# Mutating a minibinder against an S23 ribosomal protein

The starting design is a helical minibinder of 93 residues, and it has no convincing way of sitting on its target. That target is an S23 ribosomal protein from the bacterial candidate phyla, possibly just one domain of it. Every structure and binding effect here comes from computation, with nothing measured at the bench.

Target sequence: MFDFEQFPVYQKSEHYYAQALKILSNPKIDKNLKDQLKRASLSIVLNIAEGAGKYAKNDKKNFYVISKGSVNECVAILRILKIEGLIAEESFKVCYDLLLEIAKMLSGLINSMIQGDNRK

Starting binder: MEKIRRLLRKYKELLEEVEEFLEEVEEEGVEIDEEEKHQIDNIYEQYDQAVYYLEDSLDDEKGERIYYEYKKLLVKIKEHLEELKEEIKRRRR

Modelled complex:
């Protein structure tokens, strides 16, 4: 098992991705919006994994920052889908809570890259 | 809330264990290669993320779920540290 597979933020990002796929199965959602949500959701997962594999802390931070940006993008798209009546309130709440937790965890990782430069 | 505070103390004990090991390695003159440094950095990274998140969650109703998630993580980090210690000790000759 790779190191990043044990990270709570990685596991939670996969959990979110699984929830996003359920939403993407709705045929009433515009194809372009589906593609945007899928790309943003996958970007969260892949940038966590890539950041974990980098040796330089600044490189790690950059990938975690990109992942956090993708969290915001997912939230924005999900809010649009809610406005359009294309996702249930319960589904929105589940995804939103997961994304909020992921964002908090990413903030911790980003902060670690800034503070950890002073450790031996 | 009480469980999370105890878990935070256990994470801090893990950090002390890592630092004691690194001091021991330095005193013995054993060099740590780049892959081993990367693995040690990953342990610090997981420690920092865990402490950051647990401190932010002290007043959260979700404390029971968070506690078990991070207790499980602590066990896995300790297992990883032990494997790394064994690897470094094998190579020191």
């Amino acid at each position: 098992m790779f190191d990043f597979e044990q990270f709570p933020v990685y596991q939670k990002s996969e959990h979110y991705y699984a929830q996003a796929l359920k939403i993407l199965s709705n045929p009433k959602i515009d194809k372009n919006l589906k593609d945007q949500l899928k790309r943003a959701s996958l970007s969260i997962v892949l940038n966590i994994a890539e950041g974990a594999g980098k040796y330089a802390k600044n490189d790690k931070k950059n990938f975690y920052v990109i992942s956090k940006g993708s969290v915001n993008e997912c939230v924005a798209i999900l809010r649009i889908l809610k406005i359009e009546g294309l996702i249930a309130e319960e589904s929105f709440k589940v995804c939103y809570d997961l994304l909020l937790e992921i964002a908090k965890m990413l903030s911790g990782l980003i902060n670690s890259m800034i503070q950890g430069d002073n450790r031996k | 809330m009480e469980k999370i505070r105890r878990l935070l103390r256990k994470y801090k004990e893990l950090l002390e264990e890592v630092e004691e090991f690194l001091e021991e390695v330095e005193e013995e003159g054993v060099e740590i290669d780049e892959e081993e440094k990367h693995q040690i950095d990953n342990i610090y990274e997981q420690y920092d993320q865990a402490v950051y998140y647990l401190e932010d969650s002290l007043d959260d109703e979700k404390g029971e779920r968070i506690y078990y998630e991070y207790k499980k993580l602590l066990v896995k980090i300790k297992e990883h540290l032990e494997e790394l210690k064994e690897e470094i000790k094998r190579r020191r000759r």

Each design adds a mutation to the parent, meaning the best binder so far, and is compared with it.

1. Arg65, on the binder's third helix, has no assignable partner while the parent's position is uncertain. Is predicted binding preserved, improved or reduced following Arg65Glu? Preserved, more or less. Reversing the charge leaves the binder just as unsettled, and the starting design remains the parent.

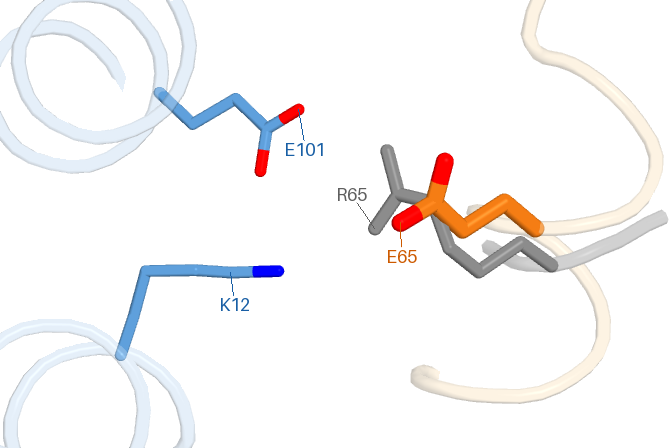
Arg65Glu near the target's Lys12 and Glu101, with the old side chain in gray, the new one in orange and target residues in blue. In every panel, a dashed line is a polar contact in that particular model; the text counts only contacts that most of the models share.

2. Tyr47, on the second helix, also has no reliable contacts. Is Tyr47Leu expected to be a help, a hindrance or neither? Neither, really. Trading the aromatic ring for a smaller aliphatic group brings no clear docking arrangement, so Tyr47 stays.

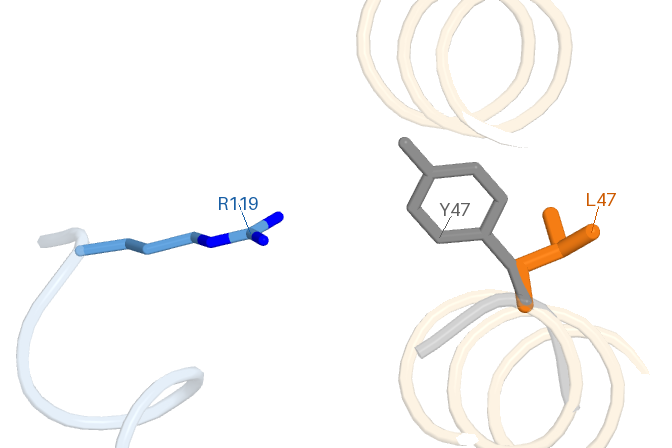
Tyr47Leu with the target's Arg119.

3. Glu45 is an acidic residue on the same helix, with no established partner. What does Glu45Phe do to complex formation? Complex formation is predicted to be disfavored. Neither version docks convincingly, so contacts cannot say whether the lost charge or the added ring is responsible. The mutation is dropped.

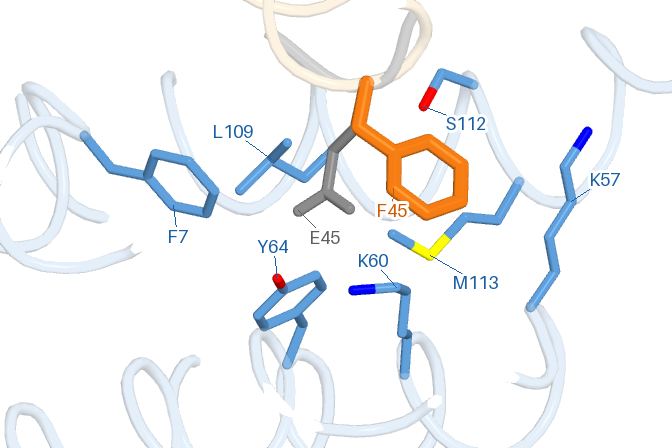
Glu45Phe among target residues including Phe7, Lys60, Tyr64 and Met113.

4. Glu69 lies on the third helix, its contacts likewise unknown. What is the predicted binding consequence of Glu69Asp? None. The side chain keeps its charge and shortens by one carbon, the binder still finds no definite position, and the parent stands.

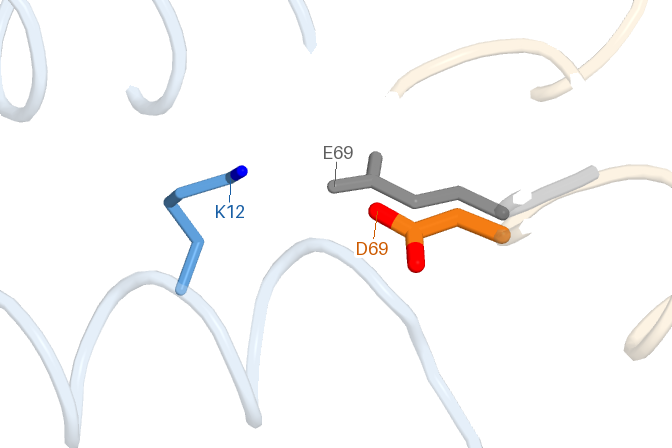
Glu69Asp with the target's Lys12.

5. Asp56, late in the second helix, cannot yet be paired with anything on the target. Up, down or flat: predicted binding after Asp56Ile? Flat. A branched hydrocarbon in place of the acid does not anchor the binder, and it is not kept.

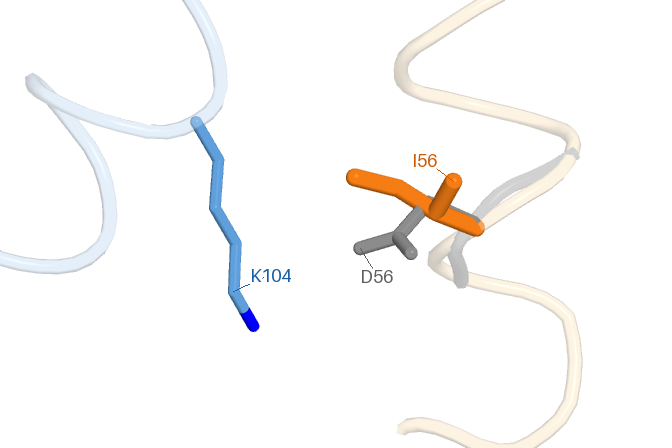
Asp56Ile with the target's Lys104.

6. Back at Glu45, still without a known partner, does Glu45Arg preserve, improve or reduce modelled binding? It reduces it, and the placement remains uncertain. Phenylalanine and arginine both remove a negative charge and add bulk, so either change could be the cost. Glu45 stays.

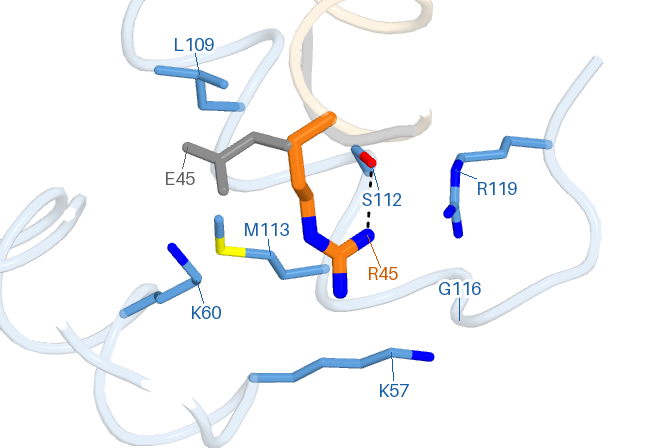
Glu45Arg among target residues including Lys57, Lys60 and Arg119.

7. Glu35 sits early in the second helix, with no dependable contacts. What is the computed verdict on Glu35Lys: help, hindrance or neither? Neither. This charge reversal also leaves the docking unresolved, and the parent is unchanged.

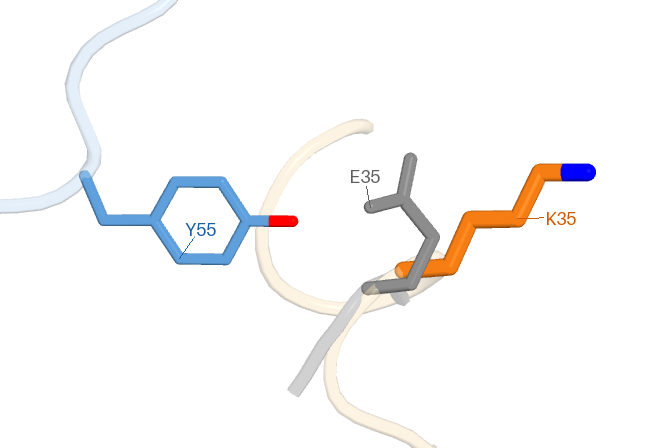
Glu35Lys with the target's Tyr55.

8. Tyr70, on the third helix, has no identifiable partner either. How should Tyr70Arg affect complex formation? The prediction is unfavorable. A flexible, charged chain may be a poor substitute for the ring's broad surface, but without a trustworthy complex that is a guess. Tyr70 is retained.

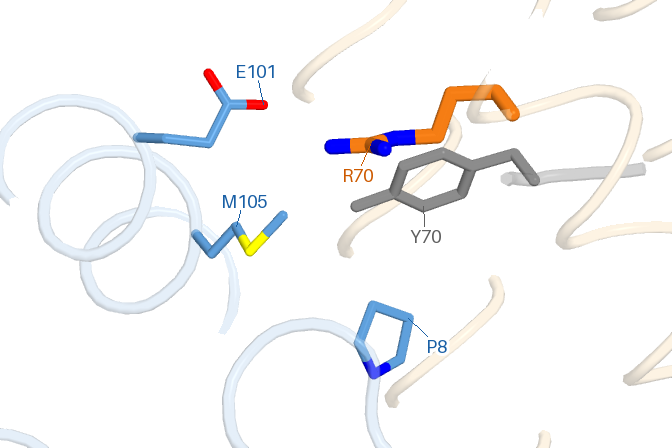
Tyr70Arg with the target's Pro8, Glu101 and Met105.

9. Lys76, further along the third helix, has no defined contacts. What verdict describes the modelled effect of Lys76Trp? Improvement, and a large one. The binder now takes up a well-defined position, with Trp76 lying against the target's Asp3, Gln6 and Phe7. The broad, rigid indole probably buries surface on this N-terminal stretch that a thin, charged lysine cannot, giving the rest of the interface an anchor. This design becomes the parent.

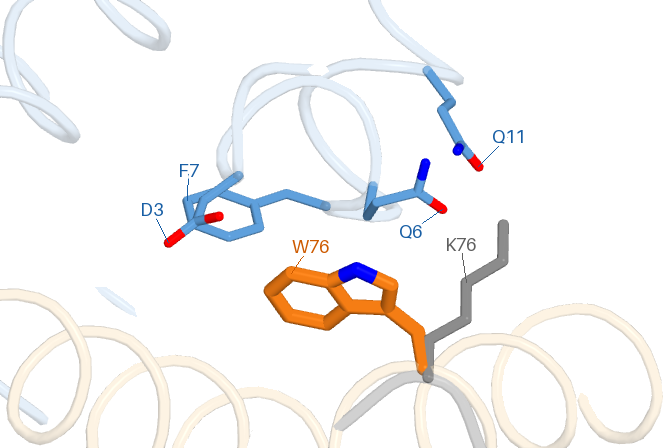
Lys76Trp with the target's Asp3, Gln6, Phe7 and Gln11.

10. In the new parent, Gln49 on the second helix rests against the target's Met105, Gly108 and Leu109. Does Gln49Met send predicted binding up, down or nowhere? Down. Met49 keeps those neighbors and also reaches the target's Pro8, but the binder's Tyr70 loses its own contact with that proline. Methionine looks suited to such a nonpolar patch, yet it may compete with Tyr70 for room. Gln49 stays.

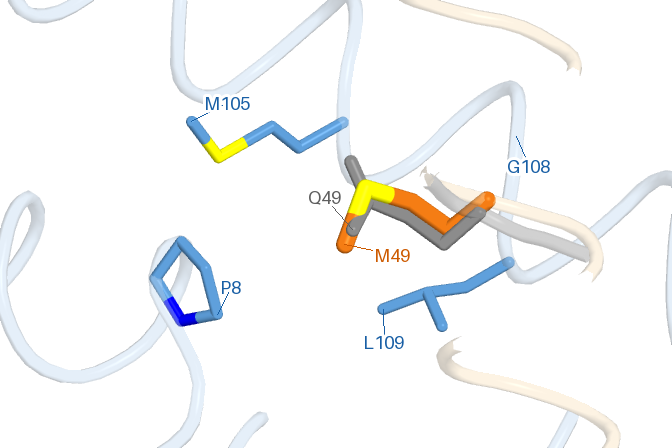
Gln49Met with the target's Pro8, Met105, Gly108 and Leu109.

11. Asp48, on the second helix, sits against the target's Ser112, hydrogen-bonds to it and forms a salt bridge with the target's Arg119. Is binding expected to be preserved, improved or reduced by Asp48Tyr? Roughly preserved. Tyr48 still touches Ser112 but makes neither polar interaction. Perhaps the ring's surface compensates, or those bonds are worth little because water competes for them. The parent keeps Asp48.

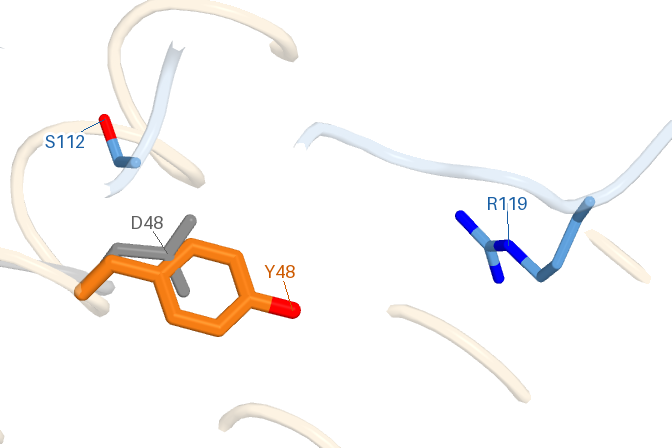
Asp48Tyr with the target's Ser112 and Arg119.

12. Gln46, also on the second helix, leans on the target's Phe7. Would Gln46Arg help, hinder or do neither? It is predicted to hinder badly. Arg46 keeps the Phe7 contact and adds a salt bridge to the target's Asp3. The binder's Asn42 gains a hydrogen bond to Asp3 too, and its Glu45 and Gln49 now touch Phe7. However, Asn42 leaves Phe7, while the binder's His38 loses both its hydrogen bond to the target's Ala52 backbone and its contact with Gly53. The longer side chain seems to shift the helix, at a price the new contacts do not cover. The mutation is discarded.

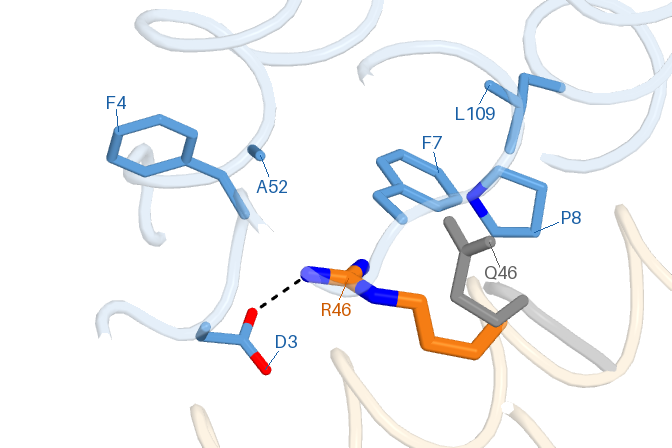
Gln46Arg among target residues including Asp3, Phe7 and Ala52.

13. Gln49 still lies on the target's Met105, Gly108 and Leu109. What is the forecast for complex formation with Gln49Tyr? It is predicted to be strongly disfavored, and the binder no longer has a credible placement. Taken with methionine, this suggests a snug site that resists larger or greasier side chains, especially a rigid ring. The parent stands.

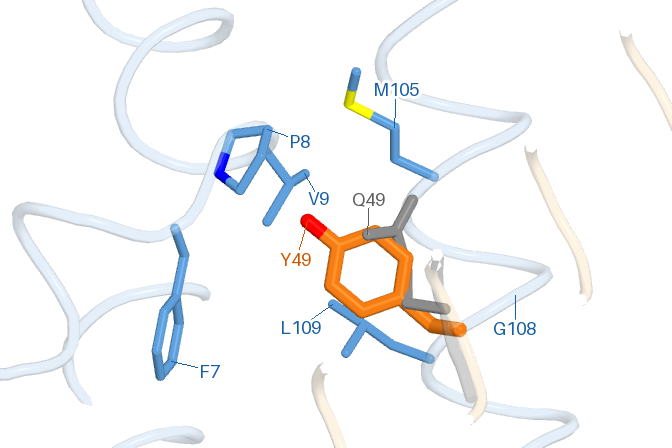
Gln49Tyr among target residues including Pro8, Met105, Gly108 and Leu109.

14. Returning to Gln46 and its contact with the target's Phe7, what, is the computed consequence of Gln46Ala? Decline, and a steep one. Ala46 only grazes Phe7. The binder's Asn42 gains a hydrogen bond to the target's Asp3 but loses its Phe7 contact and its hydrogen bond to Lys60, and His38 again lets go of the Ala52 backbone. Since a longer and a shorter residue disturb the same neighbors, glutamine probably has the right size to seat this helix. It is kept.

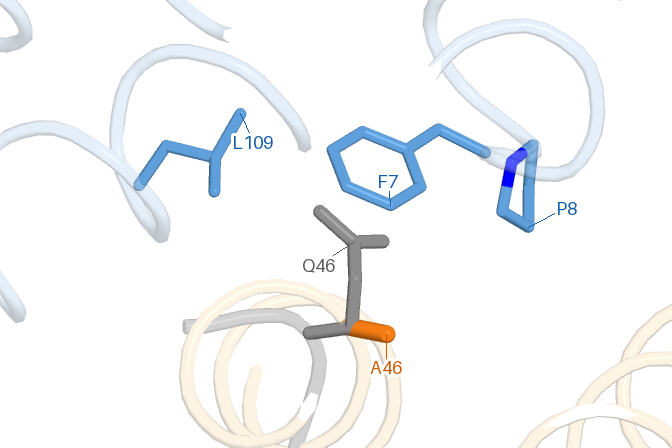
Gln46Ala with the target's Phe7, Pro8 and Leu109.

15. His80, one turn beyond Trp76 on the third helix, hydrogen-bonds to the target's Asp3. Is predicted binding up, down or flat after His80Lys? Up. Lys80 makes a salt bridge with Asp3, and the binder's Asn42 gains a hydrogen bond to the target's Ala52 backbone. Histidine is mostly uncharged at neutral pH, so lysine's full positive charge is likely a better match for the carboxylate. This design, carrying Lys76Trp + His80Lys, becomes the parent.

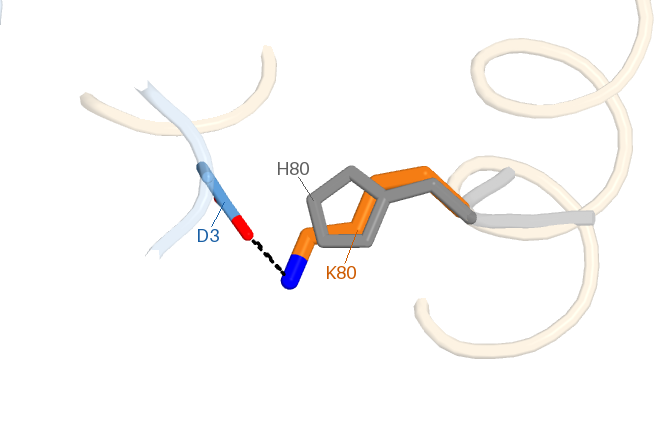
His80Lys with the target's Asp3.

16. In this parent, Gln49 again contacts the target's Met105, Gly108 and Leu109. Does Gln49Met preserve, improve or reduce predicted binding here? It reduces it. Met49 adds the target's Pro8 as before, while the binder's Tyr70 loses both Pro8 and Met105, and its Tyr53 loses a hydrogen bond to the target's Glu101. The repeated loss supports the idea that methionine displaces useful neighbors, and Gln49 stays.

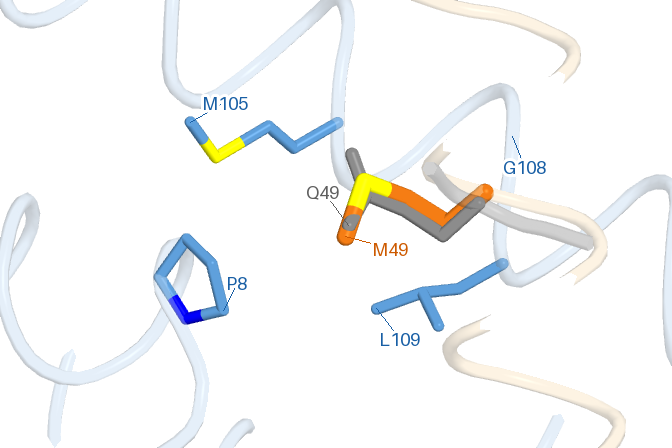
Gln49Met in the Lys80 parent, with the target's Pro8, Met105, Gly108 and Leu109.

The best design overall is Lys76Trp + His80Lys. It is predicted to bind far better than the start, through a confidently modelled interface built mainly from its second and third helices.

Final binder: MEKIRRLLRKYKELLEEVEEFLEEVEEEGVEIDEEEKHQIDNIYEQYDQAVYYLEDSLDDEKGERIYYEYKKLLVWIKEKLEELKEEIKRRRR

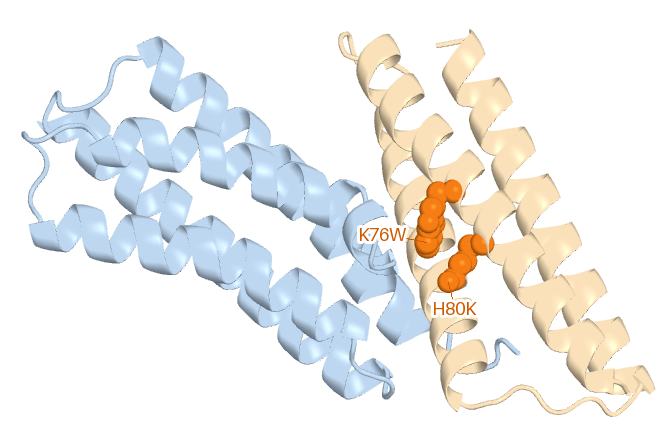
The final complex, with the target in pale blue, the binder in pale orange and the mutated side chains, Trp76 and Lys80, as orange spheres.

What does this target want from a binder? Above all, the predictions favor covering its N-terminal stretch: a large aromatic at binder position 76 against Asp3, Gln6 and Phe7, and a positive side chain at 80 to pair with Asp3. They also favor glutamine at 46, on the target's Phe7, and at 49, on its Met105, Gly108 and Leu109.

Two residues that resisted replacement before the binder docked have plausible roles in the final model. Glu45 forms a salt bridge with the target's Lys60 and a hydrogen bond with its Tyr64, arguing for an acid there. Tyr70 covers the target's Pro8 and Met105, arguing for a ring. The binder's His38 and Asn42 add hydrogen bonds to the target backbone around Ala52. Position 48 accepts aspartate or tyrosine about equally, whereas the neutral results at 35, 47, 56, 65 and 69 come from an undocked parent and say little about the finished interface.

The predictions argue against arginine or alanine at 46, methionine or tyrosine at 49, phenylalanine or arginine at 45, and arginine at 70. More broadly, they disfavor gaining a contact at one position when its neighbors have to give up theirs.